The target was a DUF2384 domain-containing protein from Cytophagales, and the sequence used may be just one domain of it. The site comprised helical surface and neighboring loops, including the C-terminal tail, and offered a mix of charged side chains, aromatic rings and exposed backbone.

Target sequence: MTVRMVNERLGGYGVLKHAVNNSFDLALLAEKGIPKAAIQHLADSAGIDAREIIALLPVTPRNLLRYDETDLLSNVVSDHLIALADLFAVGTRVLGNEYFLDWLHREILALGNEKPIHYLRTHAGIDLVKTELGRMEHGIFA

The starting binder, an antibody Fv: VH: QVQLVQSGAEVKKPGASVKVSCKAFGYTFTKYGIHWVRQAPGQGLEWVGWISDNGYNTNYAQKFQGRVTMTRDTSISTAYMELSRLRSDDTAVYYCARTLFGNFALLIWGQGTMVTVSS VL: DIQMTQSPSSVSASVGDRVTIACRASESINSYLNWYQQRPGKAPQLLIYAASTLQSGVPSRFSGSGSGTDFTLTINSLQPEDFATYYCQQDQGFTWTFGGGTKLEIK

Computed backbone of the complex, before any changes:
């Protein structure tokens, strides 16, 4: 389920140029690299400005200006983009599109009274936010 | 014009169930969740619960947990609240409400549906 | 759940008066507090969101302030249409709880 949603959020076969049906396929994508165009697709599907997504990636905006839309991102950047797409798929599933977007930008007491989006520059931070979403999904509301 | 239109008043006996509908007009239904809020005669507002814009998640106030079910049908832009095992203190006006864009405040309210539970 | 305590439960005032209504949360809700006006027989109407932001079309005589646990709604120079019941409501958690309400009556 999550694999299909990650694939769609990154632009699907039309952007990725590979079938993505399982976790093995995602691992191969991270190693081969994901096209730069996938950044905008993730941003569009989440309703987030692409500049905010770029700010979360381990690459400078200046360095990204050297890329055409079909150029492959490094495996480190590609791996992080996949992790963001997975997080956004989980967040949308748990909160819906409306509340997930607003939730990312609200101070959350369970996250040290900080905005979830401020944790998303690292895999450890992404995992922290996913854990909180999992608690919310499993009936720890209120 | 953005509006929420609710089903008509209901009279029920204790132990029965009621299902109230809330039809949306004038906006993209799938972009917003729906909240349900009730008000007993002469009393304050009480949040009952919420269903997400995509319909996959609900959250209910603790006192209604196990008795309330919220659903939505995107093909007819309609949300539903079903309350079971009714008792006299469930007599209230039930409102559906939609949020302000980009905020959780409740901007658009239905006209309310009176549910009366009496023997 | 976050409990909201509203005071007073009722207040009598005259046209032209200044009225302040208080709302207290059982734990910090940052600025995630909303105010509603409800006239008899009508659905509530949003007045203020995010503690202090006036909803479009709301007269400037209404103002909200506070953060953390203590919030106020102030109505400067009451008008006849302001006699209604006022509710605070938190949206920090996903339980959207309301205060008990404050009925504002004509003196």
């Amino acid at each position: 389920m999550t694999v299909r949603m990650v694939n769609e959020r990154l632009g699907g076969y039309g952007v990725l140029k590979h079938a993505v049906n399982n976790s093995f396929d995602l691992a191969l994508l991270a190693e081969k690299g994901i096209p730069k165009a996938a950044i905008q697709h993730l941003a569009d599907s989440a309703g987030i400005d692409a500049r905010e997504i770029i700010a979360l990636l381990p690459v400078t905006p200046r360095n990204l200006l050297r890329y055409d839309e079909t150029d492959l991102l490094s495996n480190v950047v590609s791996d992080h983009l996949i992790a963001l797409a997975d997080l956004f798929a989980v967040g949308t599933r748990v909160l819906g599109n409306e509340y997930f977007l607003d939730w990312l930008h609200r101070e959350i007491l369970a996250l040290g009274n900080e905005k979830p989006i401020h944790y998303l520059r690292t895999h450890a931070g992404i995992d922290l936010v996913k854990t909180e979403l999992g608690r919310m999904e499993h009936g720890i509301f209120a | 014009q953005v509006q929420l239109v609710q089903s008509g008043a209901e009279v029920k006996k204790p132990g029965a169930s009621v299902k109230v509908s809330c039809k949306a007009f004038g906006y993209t239904f799938t972009k917003y969740g729906i909240h349900w809020v009730r008000q007993a005669p002469g009393q304050g507002l009480e949040w009952v619960g919420w269903i997400s814009d995509n319909g996959y998640n609900t959250n209910y106030a603790q006192k209604f947990q196990g008795r309330v079910t919220m659903t939505r049908d995107t093909s007819i832009s309609t949300a539903y609240m079903e309350l079971s095992r009714l008792r006299s203190d469930d007599t209230a006006v039930y409102y559906c409400a939609r949020t302000l864009f980009g905020n959780f405040a409740l901007l658009i309210w239905g006209q309310g549906t009176m549910v009366t539970v009496s023997s | 759940d976050i409990q909201m305590t509203q005071s007073p439960s009722s207040v009598s005032a005259s046209v032209g008066d200044r009225v302040t209504i208080a709302c207290r949360a059982s734990e910090s809700i940052n600025s995630y507090l909303n105010w509603y006006q409800q006239r008899p027989g009508k659905a509530p109407q949003l007045l203020i969101y995010a503690a202090s932001t006036l909803q479009s079309g709301v007269p400037s005589r209404f103002s909200g302030s506070g953060s953390g646990t203590d919030f106020t709604l102030t109505i400067n120079s009451l008008q006849p249409e302001d006699f209604a019941t006022y509710y605070c409501q938190q949206d920090q958690g996903f339980t959207w709880t309301f205060g008990g309400g404050t009925k504002l009556e004509i003196k």

Numbering runs sequentially along each chain, not by an antibody scheme. Binder residues are marked VH or VL, and all others belong to the target. Every structure and outcome here reflects a computed view of the interface, not a laboratory measurement.

At the start, CDR-H2 lay along target T92 to E98, both chains surrounded target Y99, and VL met the loop carrying R106 and E107. Each mutant was made from the running best, initially this design.

## Mutant 1: VH F104→R and VL W96→F

VH F104, in CDR-H3, rested against target Y99, D102 and R106, while VL W96, in CDR-L3, touched Y99. With both mutations in place, the binder was predicted to outperform the running best, and both were carried forward.

VH R104 kept the same neighbors and hydrogen-bonded to Y99, although VH H35 and VH T99 lost their contacts with that ring. VL F96 had no lasting contact. Arginine plausibly suited the acidic D102 despite the positive R106 nearby, but neither mutation was tested alone.

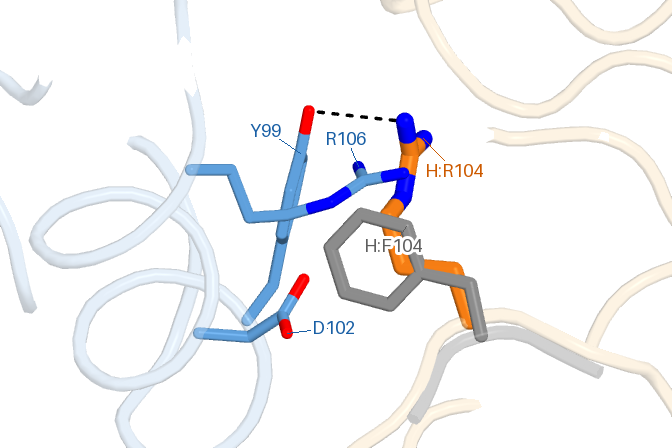
VH F104→R beside target Y99, D102 and R106, with the old side chain gray, the new one orange and target residues blue. Throughout, dashed lines are the polar contacts of just the one model drawn; the text follows the consensus of the predictions, so the two can differ.

## Mutant 2: VH S52→Y

The small VH S52, in CDR-H2, only grazed target L95 and G96. Applied to the running best, the mutation strongly disfavored predicted binding and was dropped.

No reliable pose emerged. A lightly touching residue may still have little room around it, and tyrosine was probably too bulky here.

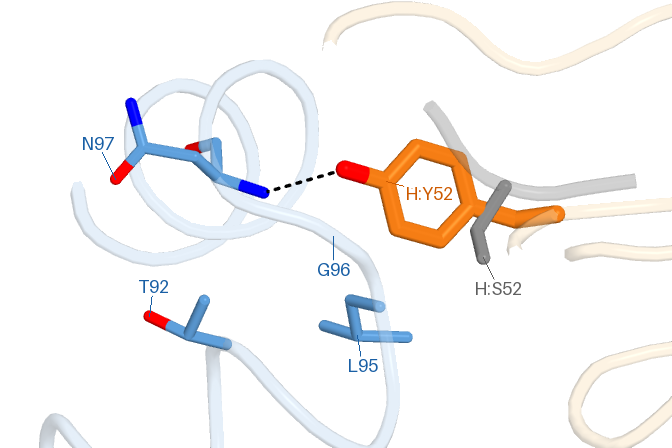
VH S52→Y near target T92, L95, G96 and N97.

## Mutant 3: VH D53→N and VH N57→L

In CDR-H2, VH D53 lay against target G96 and N97 and hydrogen-bonded to the backbone of N97 and E98. VH N57 touched V94 and bonded to its backbone. According to the prediction, the pair made the binder far worse at holding the target, and it was discarded.

The binder could not be placed with confidence. Asparagine lacks aspartate's charge and leucine's side chain cannot hydrogen-bond, so either could have loosened the grip on the target backbone.

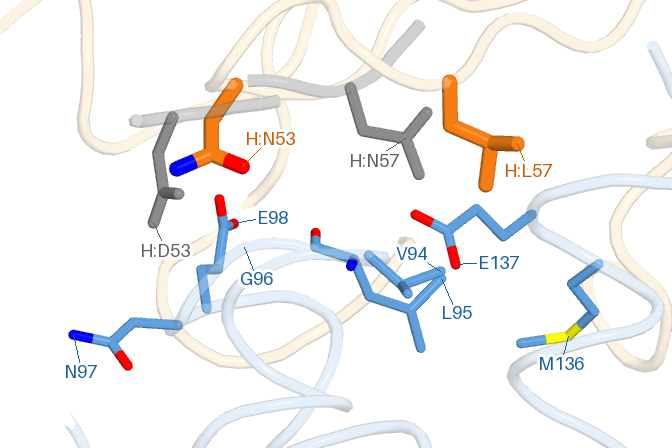
VH D53→N and VH N57→L with target V94 through E98, M136 and E137.

## Mutant 4: VL D91→W

VL D91, in CDR-L3, held target R106 through a salt bridge and a hydrogen bond from its own backbone. Relative to the running best, tryptophan made the modelled interaction much weaker, so the aspartate stayed.

The pose was too uncertain to read. Replacing the arginine's charge partner with a large ring likely cost both attraction and fit.

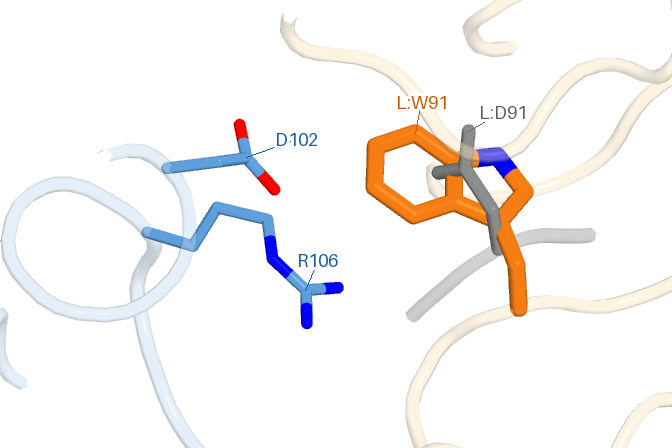
VL D91→W beside target D102 and R106.

## Mutant 5: VL Y32→D

VL Y32, in CDR-L1, leaned on target R106 and hydrogen-bonded to the side chain and backbone of E107. With aspartate in place, the binder was predicted to underperform the running best, which stood.

VL D32 formed a salt bridge with R106 but lost the bonds to E107, whose backbone also traded VL Q92 for VL N30 as a partner. The new charge pair apparently could not replace tyrosine's reach across both target residues.

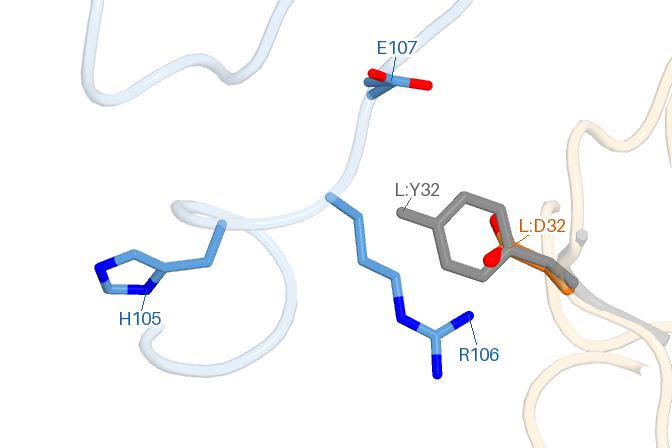
VL Y32→D beside target H105, R106 and E107.

## Mutant 6: VH D53→K

This mutation reversed the charge of VH D53, which bonded to the backbone of target N97 and E98. Applied to the running best, it heavily disfavored computed binding and was not kept.

No trustworthy pose resulted. Backbone NH groups near the start of a helix welcome a short, negative acceptor, a role that the long, positive lysine presumably could not fill.

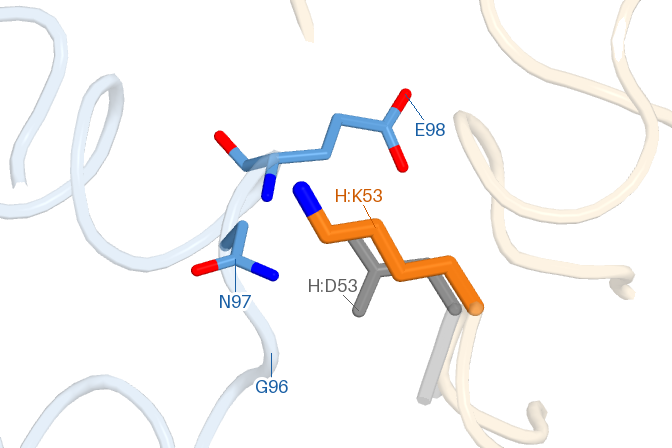
VH D53→K, laid onto the earlier design's pose, with target G96, N97 and E98.

## Mutant 7: VH Y32→R

VH Y32, in CDR-H1, sat against target E98. According to the prediction, arginine made the binder no better or worse at holding the target, so the tyrosine remained.

VH R32 also touched E98 but formed no salt bridge. Opposite charges need suitable geometry to pair, and here one contact seems simply to have replaced another.

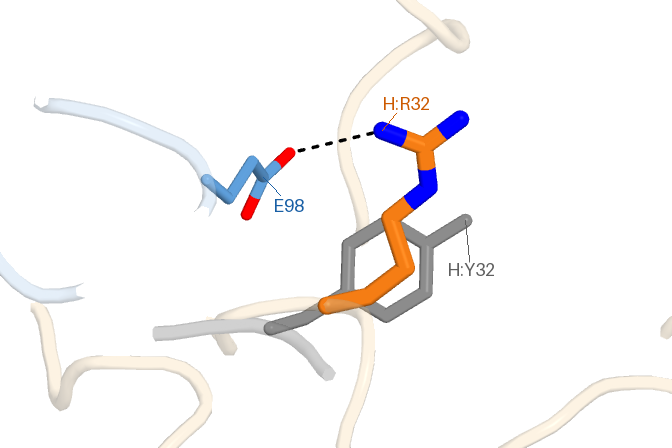
VH Y32→R beside target E98.

## Mutant 8: VH D53→R and VH N54→A

VH D53 bonded to the target backbone at N97 and E98, and VH N54 did so at T92. Relative to the running best, these mutations made the predicted interaction far weaker, and neither was retained.

The complex had no dependable pose. Losing VH D53 may have been enough, as with lysine, leaving the cost of the alanine unknown.

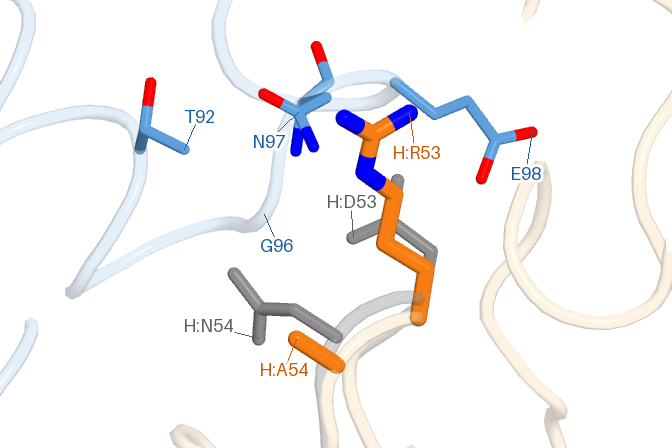
VH D53→R and VH N54→A, laid onto the earlier design's pose, with target T92, G96, N97 and E98.

## Mutant 9: VH T58→A

VH T58, in CDR-H2, had no consistent contact with the target. With alanine in place, the binder was predicted to outperform the running best and replaced it.

VH A58 only brushed target F141, but VH W50 and VH N59 now rested against that ring. Trimming the branched threonine may have let the target's tail settle closer, an indirect benefit.

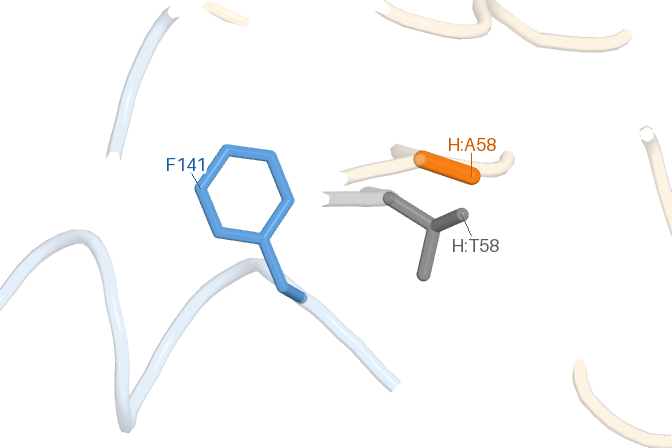
VH T58→A near target F141.

## Mutant 10: VH G102→K and VL N30→R

VH G102, in CDR-H3, scarcely reached target D102, while VL N30, in CDR-L1, hydrogen-bonded to N113. Applied to the running best, the pair disfavored predicted binding and was set aside.

VH K102 touched L101 and bonded to the G47 backbone and, through its own backbone, to E98. VL R30 exchanged N113 for a salt bridge with E107. However, VH G33 and VH D53 lost their bonds to E98. The losses may have outweighed the gains, though the blame could not be divided.

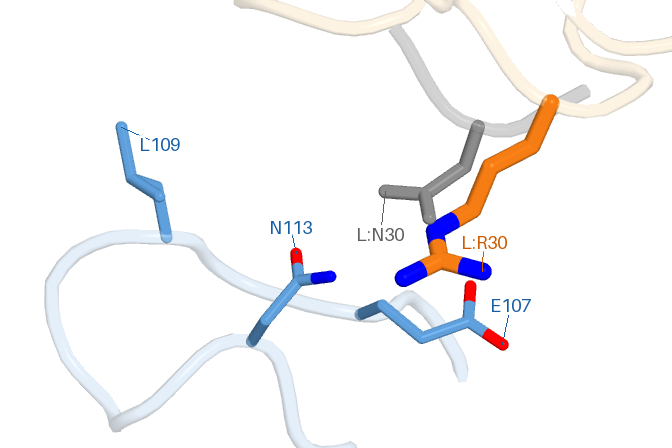
VL N30→R with target E107, L109 and N113.

## Mutant 11: VH Y56→V

VH Y56, in CDR-H2, made no sustained target contact. According to the prediction, valine left the binder about as good at holding the target, and the running best was unchanged.

VH V56 grazed R93, and VH D53 now sat close to the similarly charged E98. The tyrosine ring apparently contributed little.

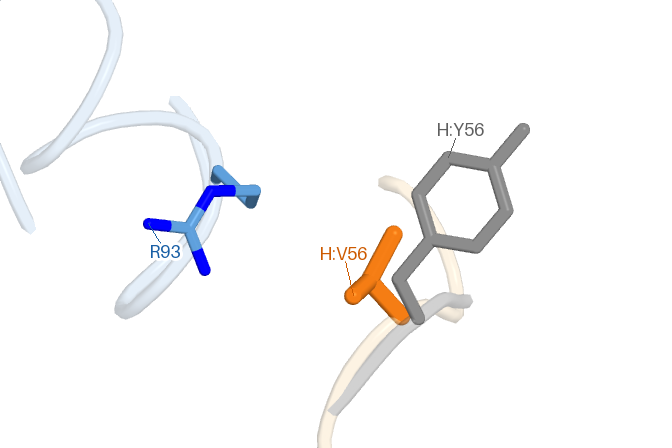
VH Y56→V near target R93.

## Mutant 12: VL N30→R and VL F96→M

VL N30 bonded to target N113, whereas VL F96 had no regular target partner. Relative to the running best, the mutations made the computed interaction weaker and were dropped.

VL R30 again paired with E107, and VL M96 found no stable contact. VL Y32 lost its bond to the E107 backbone, and VH W50 and VH N57 lost F141. Both mutants containing VL R30 fell behind, which cast suspicion on it without isolating it.

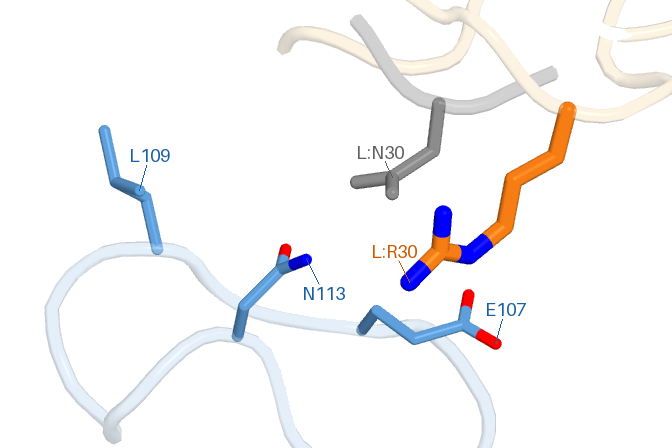
VL N30→R beside target E107, L109 and N113.

## Mutant 13: VH S52→N and VL Y32→N

VH S52 lightly touched target L95 and G96, and VL Y32 spanned R106 and E107. With both asparagines in place, the binder was predicted to fall far short of the running best, which stood.

VH N52 pressed against L95 and bonded to the V94 backbone. VL N32 bonded to R106 but not E107, and VH G33 lost its bond to E98. Crowding in CDR-H2, shorter reach in CDR-L1, or both could explain the drop.

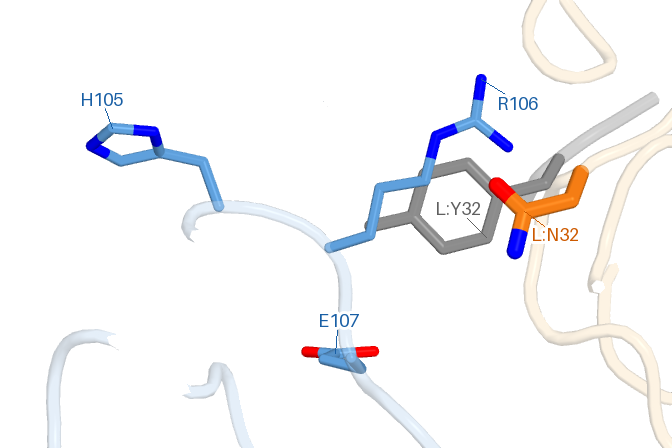
VL Y32→N with target H105, R106 and E107.

## Mutant 14: VH D53→H and VL Y32→R

VH D53 engaged the backbone of target N97 and E98, while VL Y32 contacted R106 and E107. According to the prediction, the pair made the binder much worse at holding the target, and it was discarded.

No convincing pose was found. Histidine probably could not mimic the carboxylate, and arginine may have been repelled by R106.

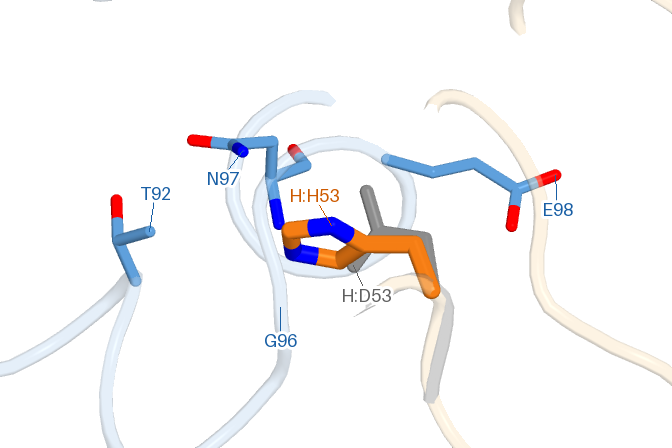
VH D53→H, laid onto the earlier design's pose, with target T92, G96, N97 and E98.

## Mutant 15: VL Y32→W and VL D91→Q

Both original residues held target R106, and VL Y32 also bonded to E107. Relative to the running best, the mutations made the modelled interaction far weaker and were not kept.

Both replacements still touched R106, and VL Q91 kept the backbone hydrogen bond. The salt bridge and the tyrosine's bonds to E107 were gone, suggesting that this loop needed specific polar partners as well as packing.

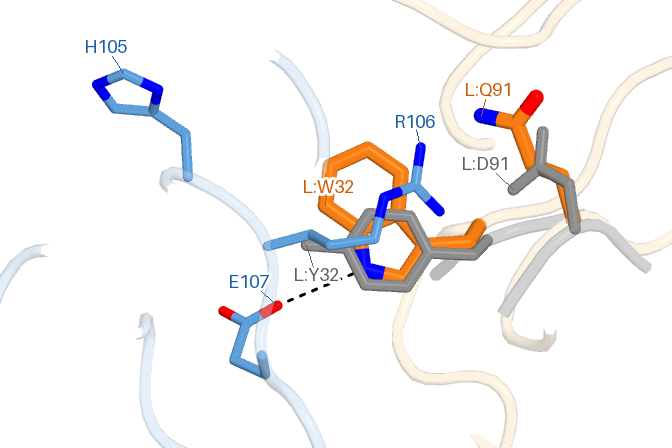
VL Y32→W and VL D91→Q with target H105, R106 and E107.

## Mutant 16: VH Y56→V and VH T99→S

VH Y56 had no firm target contact, while VH T99, in CDR-H3, hydrogen-bonded to target E98. With both mutations in place, the binder was predicted to outperform the running best, and both were kept.

VH S99 retained that bond and also touched Y99, while VH V56 grazed R93. Elsewhere, VH A58 gained a backbone-to-backbone bond with A142 and VL Q92 met L109, although some contacts with R93, N97 and I140 lapsed. Because valine alone had been neutral, the serine was the likely difference, by itself or together with the valine, perhaps by allowing closer seating.

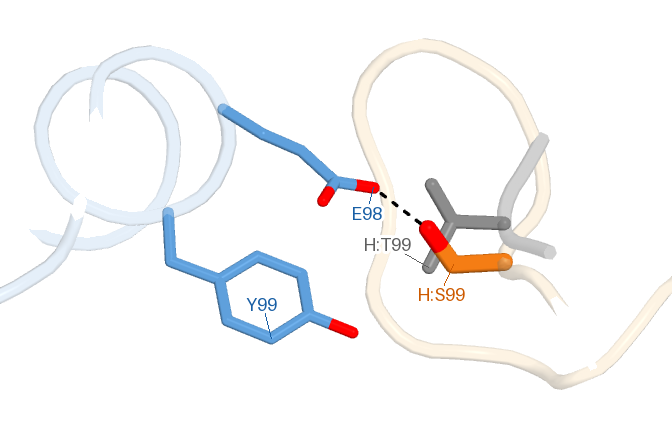
VH T99→S beside target E98 and Y99.

## The overall best

Mutant 16 was the overall best, with a confidently modelled interface and far better predicted binding than the start. It carried VH Y56→V, VH T58→A, VH T99→S, VH F104→R and VL W96→F.

Final sequence: VH: QVQLVQSGAEVKKPGASVKVSCKAFGYTFTKYGIHWVRQAPGQGLEWVGWISDNGVNANYAQKFQGRVTMTRDTSISTAYMELSRLRSDDTAVYYCARSLFGNRALLIWGQGTMVTVSS VL: DIQMTQSPSSVSASVGDRVTIACRASESINSYLNWYQQRPGKAPQLLIYAASTLQSGVPSRFSGSGSGTDFTLTINSLQPEDFATYYCQQDQGFTFTFGGGTKLEIK

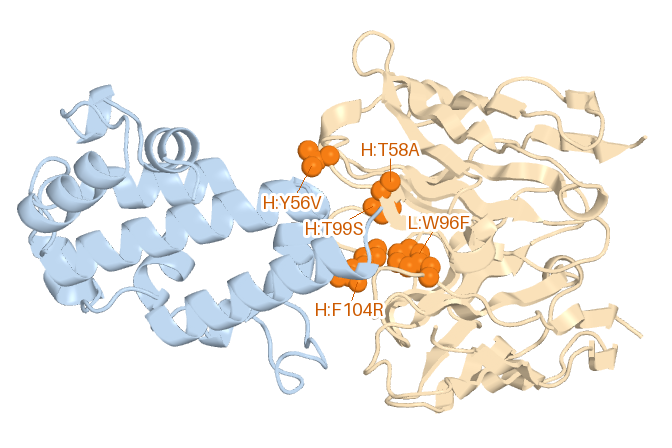
The whole final complex, with the target pale blue, the binder pale orange and side chains that differ from the start as orange spheres.

## What this target wanted

The predictions favored aspartate at VH 53, facing the backbone of target N97 and E98, and at VL 91, paired with R106. Every mutant that replaced either fared far worse. They also favored tyrosine at VL 32 to span R106 and E107, and a small serine at VH 52.

Around those anchors, the preferred design had alanine at VH 58 near the target's tail and a small hydrogen-bonding serine at VH 99. Arginine at VH 104, introduced together with VL F96, ended in a salt bridge with D102. The aromatic VH W50 and VL F94 covered Y99 and F141, though neither was varied.

The predictions argued against bulk at VH 52 and against trading established hydrogen bonds for new salt bridges, as happened with VL D32 and VL R30. They favored keeping the polar anchors and trimming selected side chains nearby.